# Fitting a helical minibinder to the sheet of holo-[acyl-carrier-protein] synthase

This site on holo-[acyl-carrier-protein] synthase poses a mixed chemical problem. Its β-strands display hydrophobic side chains beside serines, an asparagine and positively charged residues, so a binder must cover a greasy surface while accommodating its polar neighbours. All structures and binding effects described here are computed predictions, not measurements.

Target sequence: MAGFDGQFSVGIDIEDIGRFKKLNLKEDKVFLNKVFTKKELKYSFSKKNFGQHLAVRYVAKEAVVKALGNKKIAYNKIEIVNDKSGRPGAVIANKRFKDINIKISLSHCSDKAVAMALLI

Starting binder, 88 residues: SDEEFAALIDLIRSMAKDVIREALRDEAKQVKGKSEAERRRLLRTTAEQLQRLGQGVVELIAGGRGNYTFDLDQDAFVDDALAFADRN

Modelled complex:
Amino acid sequence: MAGFDGQFSVGIDIEDIGRFKKLNLKEDKVFLNKVFTKKELKYSFSKKNFGQHLAVRYVAKEAVVKALGNKKIAYNKIEIVNDKSGRPGAVIANKRFKDINIKISLSHCSDKAVAMALLI
Amino acid sequence: SDEEFAALIDLIRSMAKDVIREALRDEAKQVKGKSEAERRRLLRTTAEQLQRLGQGVVELIAGGRGNYTFDLDQDAFVDDALAFADRN
Repeated sequence: MAGFDGQFSVGIDIEDIGRFKKLNLKEDKVFLNKVFTKKELKYSFSKKNFGQHLAVRYVAKEAVVKALGNKKIAYNKIEIVNDKSGRPGAVIANKRFKDINIKISLSHCSDKAVAMALLI
Repeated sequence: SDEEFAALIDLIRSMAKDVIREALRDEAKQVKGKSEAERRRLLRTTAEQLQRLGQGVVELIAGGRGNYTFDLDQDAFVDDALAFADRN
């Protein structure tokens, strides 16, 4: 999806939330630490519906990577954050991409998580 | 089902408009030093590009499963961006 006319890049991802409902901090430690930051894990697992919180962050990272043209970035170097008004954002802990302005939108529908990333 | 797919497309449209609104707001702030006419011209150019991008996203998700459009009220989005920049 990325690379249309070179000025803006967009990525989108959709995933079943059910895949994330079965994850466990101890049993799935390697996968979870590979994909999520410690802050993301602490926040997500503090919620009853942690699977949904993990799912939306995963699809957001997928959308960002797609918008970057599927460049290889460790997913735990992409952190999904909320600003003071509660609006989601993404920051990339990689100096190669530190100047990219990222706009994201997150949502869910039935048992699916959806994310869109626009890179400026 | 067809109803679920149409709802997914509507969600995608809403999400695209969300990121477009934020992008135009950012640009409106970046160009505050220019005349209103030039700011409006630049934002309209960006809005047109982003409308084409939104249409591409909708077409990708539709995957040939019908004719789904993405319609952006460009003047409304430009007006919003200018008003936001002037307040902030």

The binder's first helix lays M15 and V19 across the target strands carrying S105 and L118, while its D18 and D26 form salt bridges with target R87 and K103. The second helix covers target F8 and V10. Each trial applies swaps to the parent sequence, the best design so far, and is judged against it. Swaps always refer to the binder.

## The two helices and their edges

Trial 1, A23W/R52F, ranks far worse. Binder A23 originally rests against target I120, while R52 has no lasting contact. The variant cannot be placed reliably, perhaps because tryptophan needs more room than the alanine site offers.

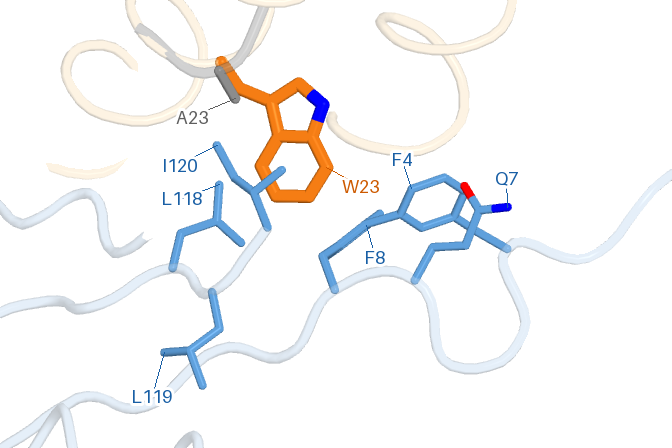
A23W near target F8, L118 and I120, with the old side chain gray, the new one orange and target residues blue. Here and below, any dashes link polar atoms that lie close in one sampled model; the discussion ignores those that don't recur across predictions.

In trial 2, L11F/A23G is expected to hurt badly. Binder L11 lies against target S107 and V114 before the swap, and no dependable pose emerges afterward. Phenylalanine may crowd that spot, while glycine removes the methyl group facing target I120 and tends to destabilize helices.

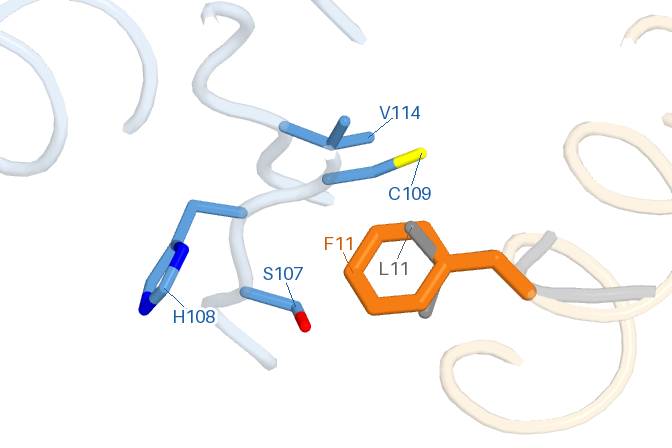
L11F overlaid on the parent's pose, beside target S107 and V114.

Trial 3 combines L8F/Q49W and ranks much worse. Aromatic rings replace the binder's contacts with target I14 and F8, respectively, and the docking becomes uncertain. Either ring could be too bulky.

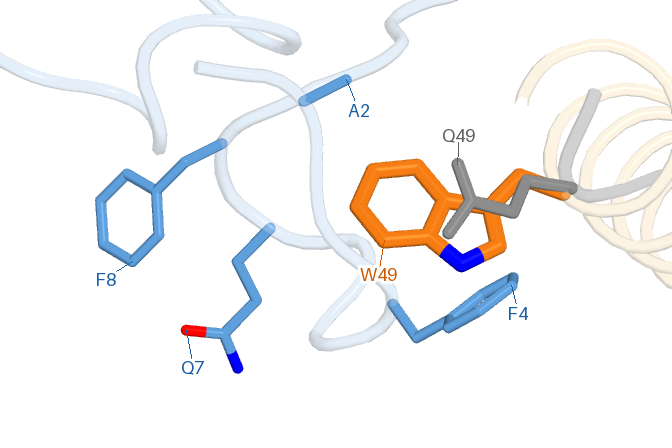
Q49W beside target F4, Q7 and F8.

Trial 4, E3A/E22A, ranks better and becomes the parent sequence. Binder position 3 has no stable contact in either form. A22 still touches target R87 and K103 but gives up the glutamate's salt bridge to R87, and the binder's L8 and L11 loosen against target I14 and S107. These losses do not explain the gain, though alanine's preference for helices may contribute.

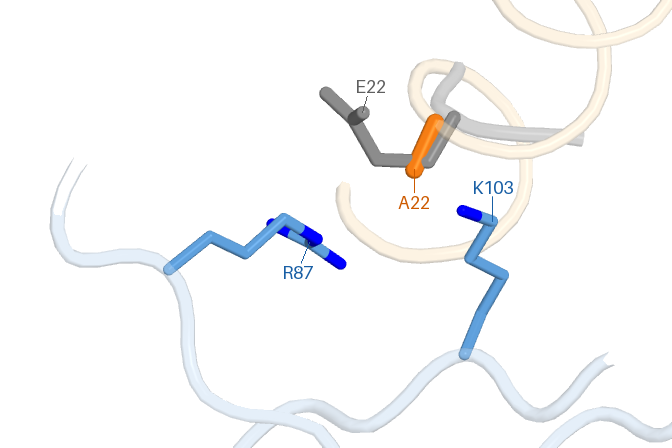
E22A beside target R87 and K103.

## The central strands and their polar border

With A16M/L50W, trial 5 ranks far worse. In the parent, binder A16 meets target M116, and L50 sits against target F8 and L118. Enlarging both leaves no convincing complex, suggesting limited space under at least one helix.

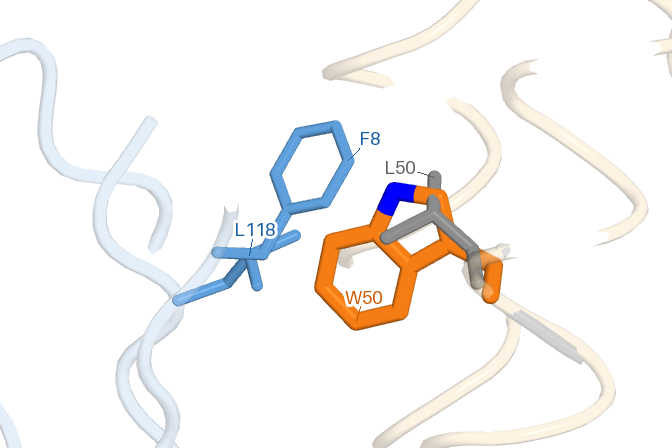
L50W overlaid on the parent's pose, beside target F8 and L118.

Trial 6, D26H/L53M, is expected to hurt greatly. Histidine keeps the hydrogen bond to target N101 and reaches I120, but loses the salt bridge to K103. Methionine keeps target V10 and trades F4 for L118. Binder D18 also loses its bridge to target R87, which now has the binder's positive R25 nearby, so poorer charge pairing is a plausible cause.

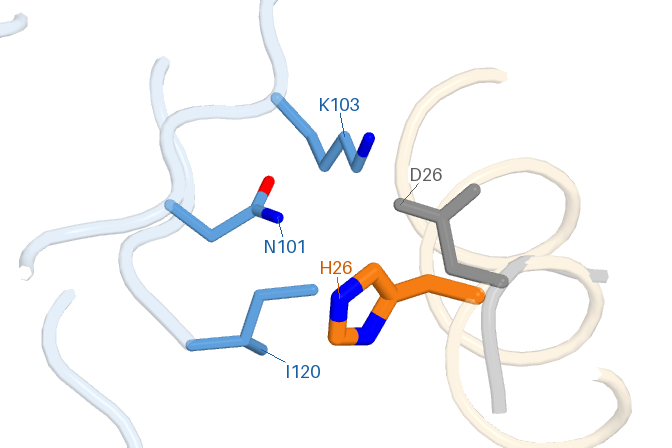
D26H beside target N101, K103 and I120.

M15F/A16L, in trial 7, ranks much worse. Binder M15 normally spans target S105 to S107 and V114 to M116, with A16 alongside. The variant finds no reliable pose. A rigid ring may follow this surface less well than flexible methionine, or leucine may crowd target M116.

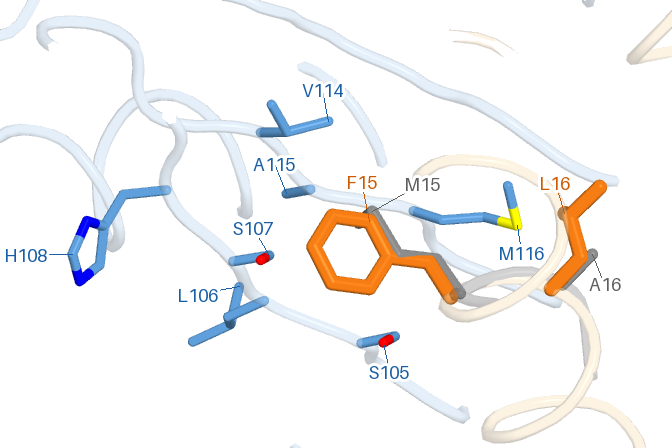
M15F/A16L overlaid on the parent's pose, near target S105, V114 and M116.

Trial 8 brings A16M/D26S and ranks far worse, with no trustworthy placement. Methionine adds bulk against target M116, while serine lacks the charge that pairs binder D26 with target K103. Either change could be responsible.

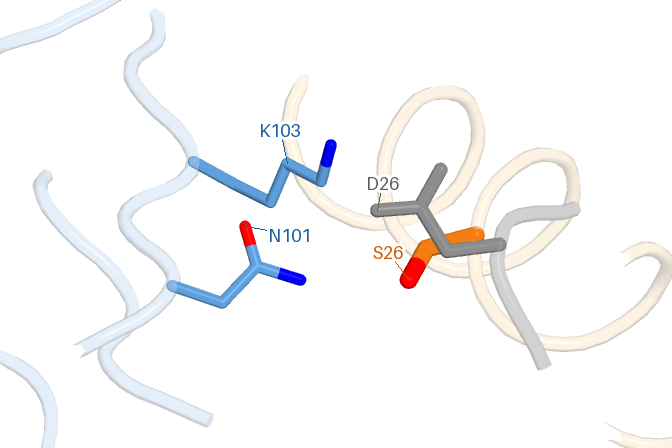
D26S overlaid on the parent's pose, beside target N101 and K103.

In trial 9, L11M/A23R is expected to hurt substantially. Methionine firms up leucine's faint contacts with target S107, C109 and V114, and arginine extends beyond target I120 to F8 and L118. Binder L50, however, loses target L118. A charge among hydrophobic residues may cost more than the added contacts return.

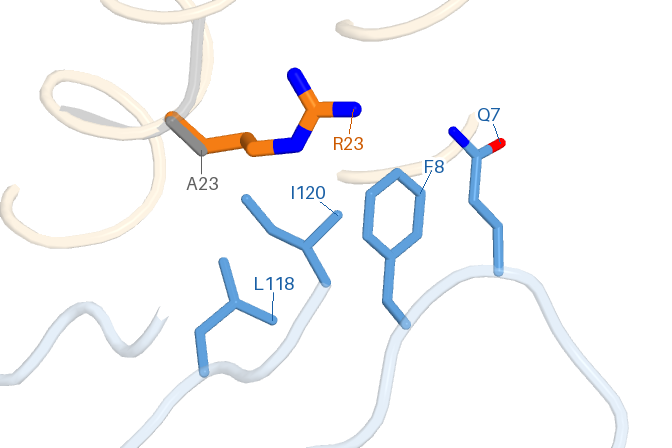
A23R beside target F8, L118 and I120.

Trial 10, V19A/A23D, ranks far worse and yields no credible pose. Alanine trims the valine that covers target K103, I104, S105 and L118, and aspartate puts a charge at the position facing target I120. Both plausibly weaken hydrophobic packing.

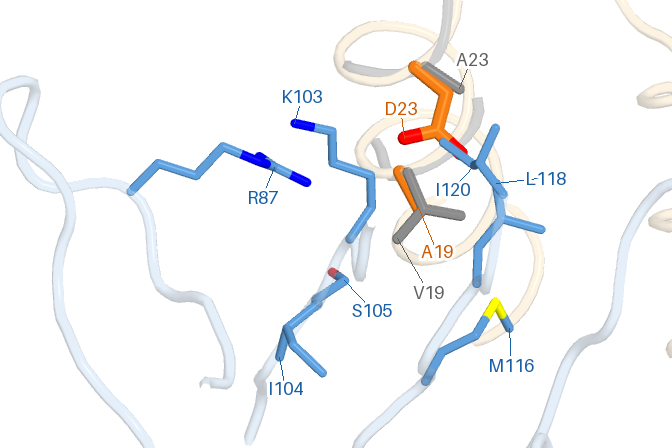
V19A/A23D overlaid on the parent's pose, near target K103, L118 and I120.

## The target's F8 loop and the adjoining sheet

For trial 11, L11S/L50R is expected to hurt severely. Binder L11 only grazes the target in the parent, whereas L50 nestles against target F8 and L118. The variant's position is unresolved, and the cost of burying arginine is one likely reason.

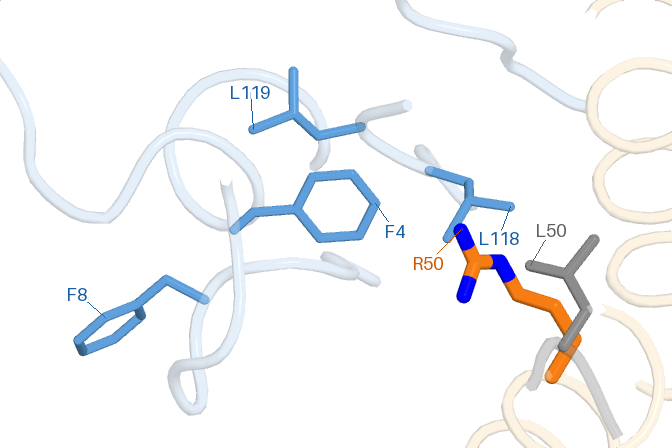
L50R beside target F8 and L118.

Trial 12, A16M/T46R, ranks much worse. Methionine retains alanine's contact with target M116, and arginine presses on target F8, which threonine only brushed. Meanwhile binder Q49 loses target F8, A22 loses target R87, and L11 gains target V114. Added bulk may shift the helices, but these mixed changes give no clear explanation.

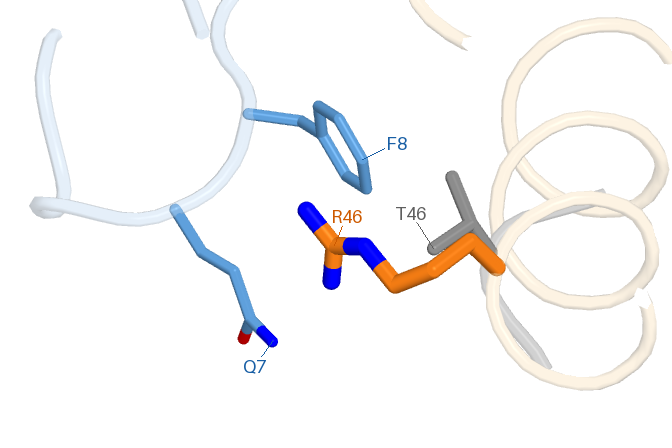
T46R beside target Q7 and F8.

V19W/L50F ranks far worse in trial 13. Both original side chains touch target L118, one from each helix, and their replacements leave no well-defined complex. Aromatic rings may overfill this shared space.

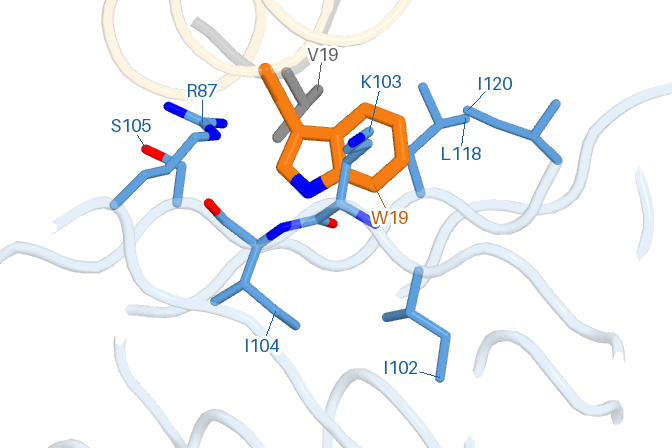
V19W overlaid on the parent's pose, near target K103, S105 and L118.

Trial 14 makes the swaps R52K/L53M and is expected to hurt greatly. Lysine loses arginine's glancing contact with target F4, and methionine keeps target V10 but also leaves F4. These modest changes hardly account for so large a drop, although both variants containing L53M fare poorly.

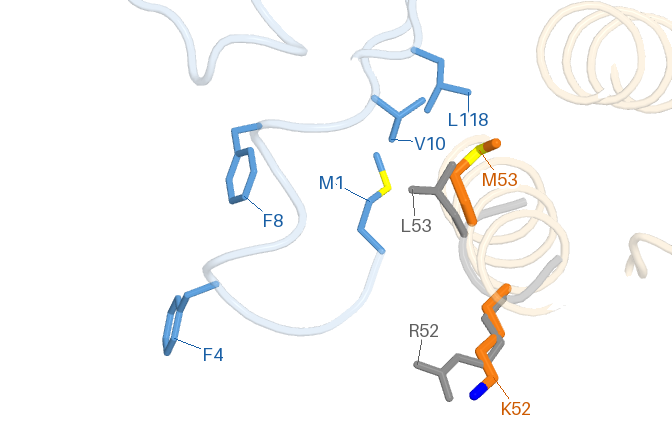
R52K/L53M near target F4, F8 and V10.

Trial 15, D26E/L50Y, ranks far worse. Glutamate preserves the bonds to target N101 and K103 and adds I120, while tyrosine still meets target F8 and L118. Binder L8 and L11 even regain packing. The contacts do not explain this result, a reminder that keeping the same partners does not guarantee an equally good fit.

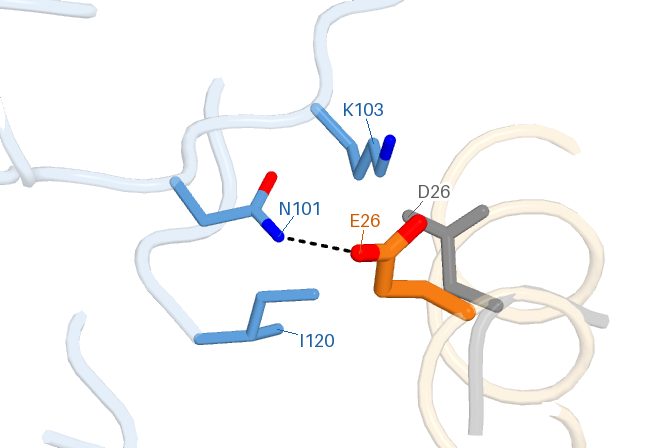
D26E beside target N101, K103 and I120.

Trial 16 repeats L8F/Q49W on the current parent sequence and again ranks much worse. Here binder L8 only skims target I14, while Q49 hydrogen-bonds to target Q7 and leans on F8. No secure pose results, so the two inherited alanines do not rescue this pair.

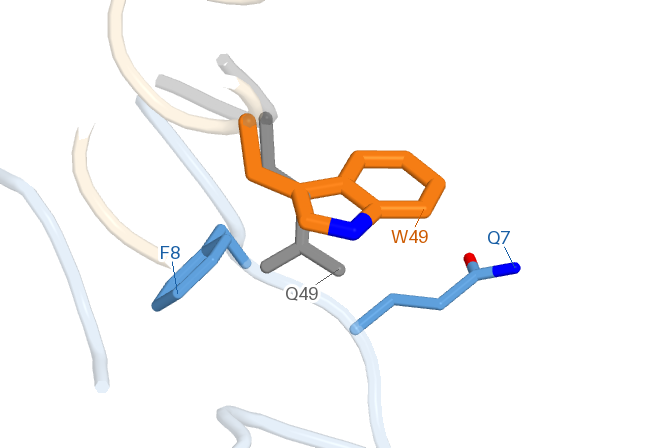
Q49W beside target Q7 and F8.

In trial 17, A16R/Q49N is expected to hurt badly, and the binder's placement becomes uncertain. Arginine brings bulk and charge to the position facing target M116. Asparagine, one carbon shorter than glutamine, may fall short of target Q7 and F8.

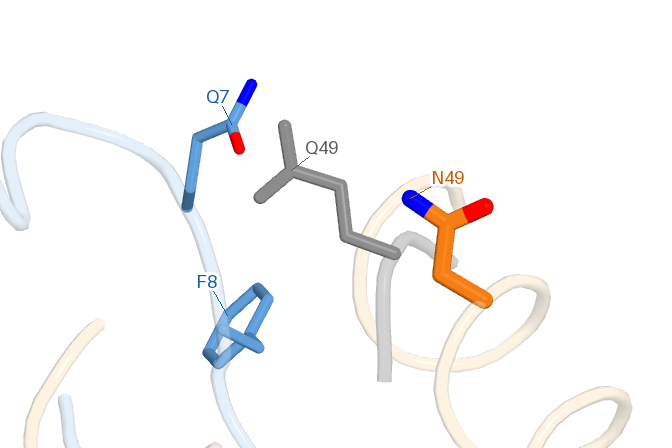
Q49N beside target Q7 and F8.

## The surface around target S107

Trial 18, L11T/E48K, ranks better and is carried forward as the parent sequence. Threonine lightly touches target S107 and C109, as leucine did, but no longer reaches V114. Binder position 48 has no persistent contact before or after. Elsewhere, binder L8 settles onto target I14 and A22 leaves target R87. A smaller, polar residue may suit this edge, but its effect cannot be separated from that of E48K.

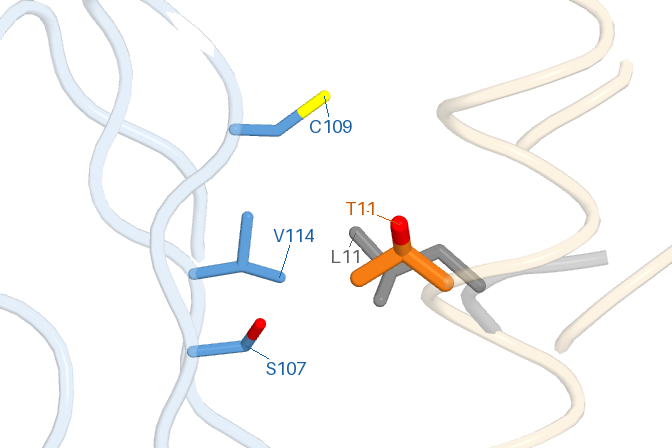
L11T beside target S107, C109 and V114.

Trial 19, D2E/M15Q, ranks far worse and gives no reliable pose. Binder D2 has no regular target partner, whereas M15 spans the strands carrying target L106 and M116. Putting a polar amide in that central position is the likelier cause, though neither swap is tested alone.

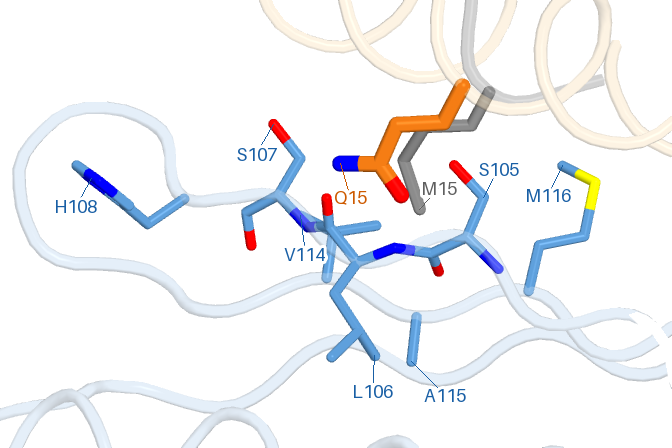
M15Q overlaid on the parent's pose, near target S105, V114 and M116.

## What this target wants from a binder

The best design carries E3A/L11T/E22A/E48K. It ranks far better than the start, and its interface is predicted with confidence.

Final sequence: SDAEFAALIDTIRSMAKDVIRAALRDEAKQVKGKSEAERRRLLRTTAKQLQRLGQGVVELIAGGRGNYTFDLDQDAFVDDALAFADRN

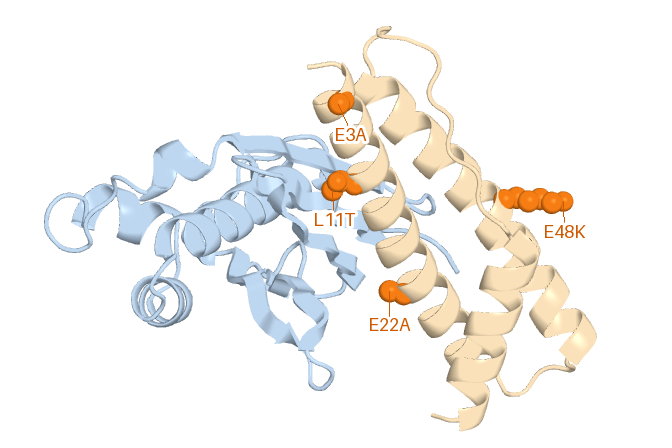
The final complex, with the target pale blue, the binder pale orange and side chains changed from the start as orange spheres.

The predictions favor keeping the hydrophobic centre intact. On the first helix, that means flexible M15 across the strands, compact V19 against target L118, and small alanines at 16 and 23 facing target M116 and I120. On the second, it means leucines at 50 and 53 over target F8, L118 and V10. Binder I12, V57 and I61 extend this surface but are never varied.

At the polar border, the favored design pairs binder D18 with target R87 and S105, and D26 with target K103 and N101. Binder Q49 stays against target F8, while the salt bridge from position 22 appears dispensable.

The predictions argue against adding aromatic bulk, placing charges in the hydrophobic centre, or shrinking its side chains. The gains come from peripheral changes, including smaller residues at binder positions 11 and 22. Because every trial pairs two swaps, these preferences for individual positions remain inferences.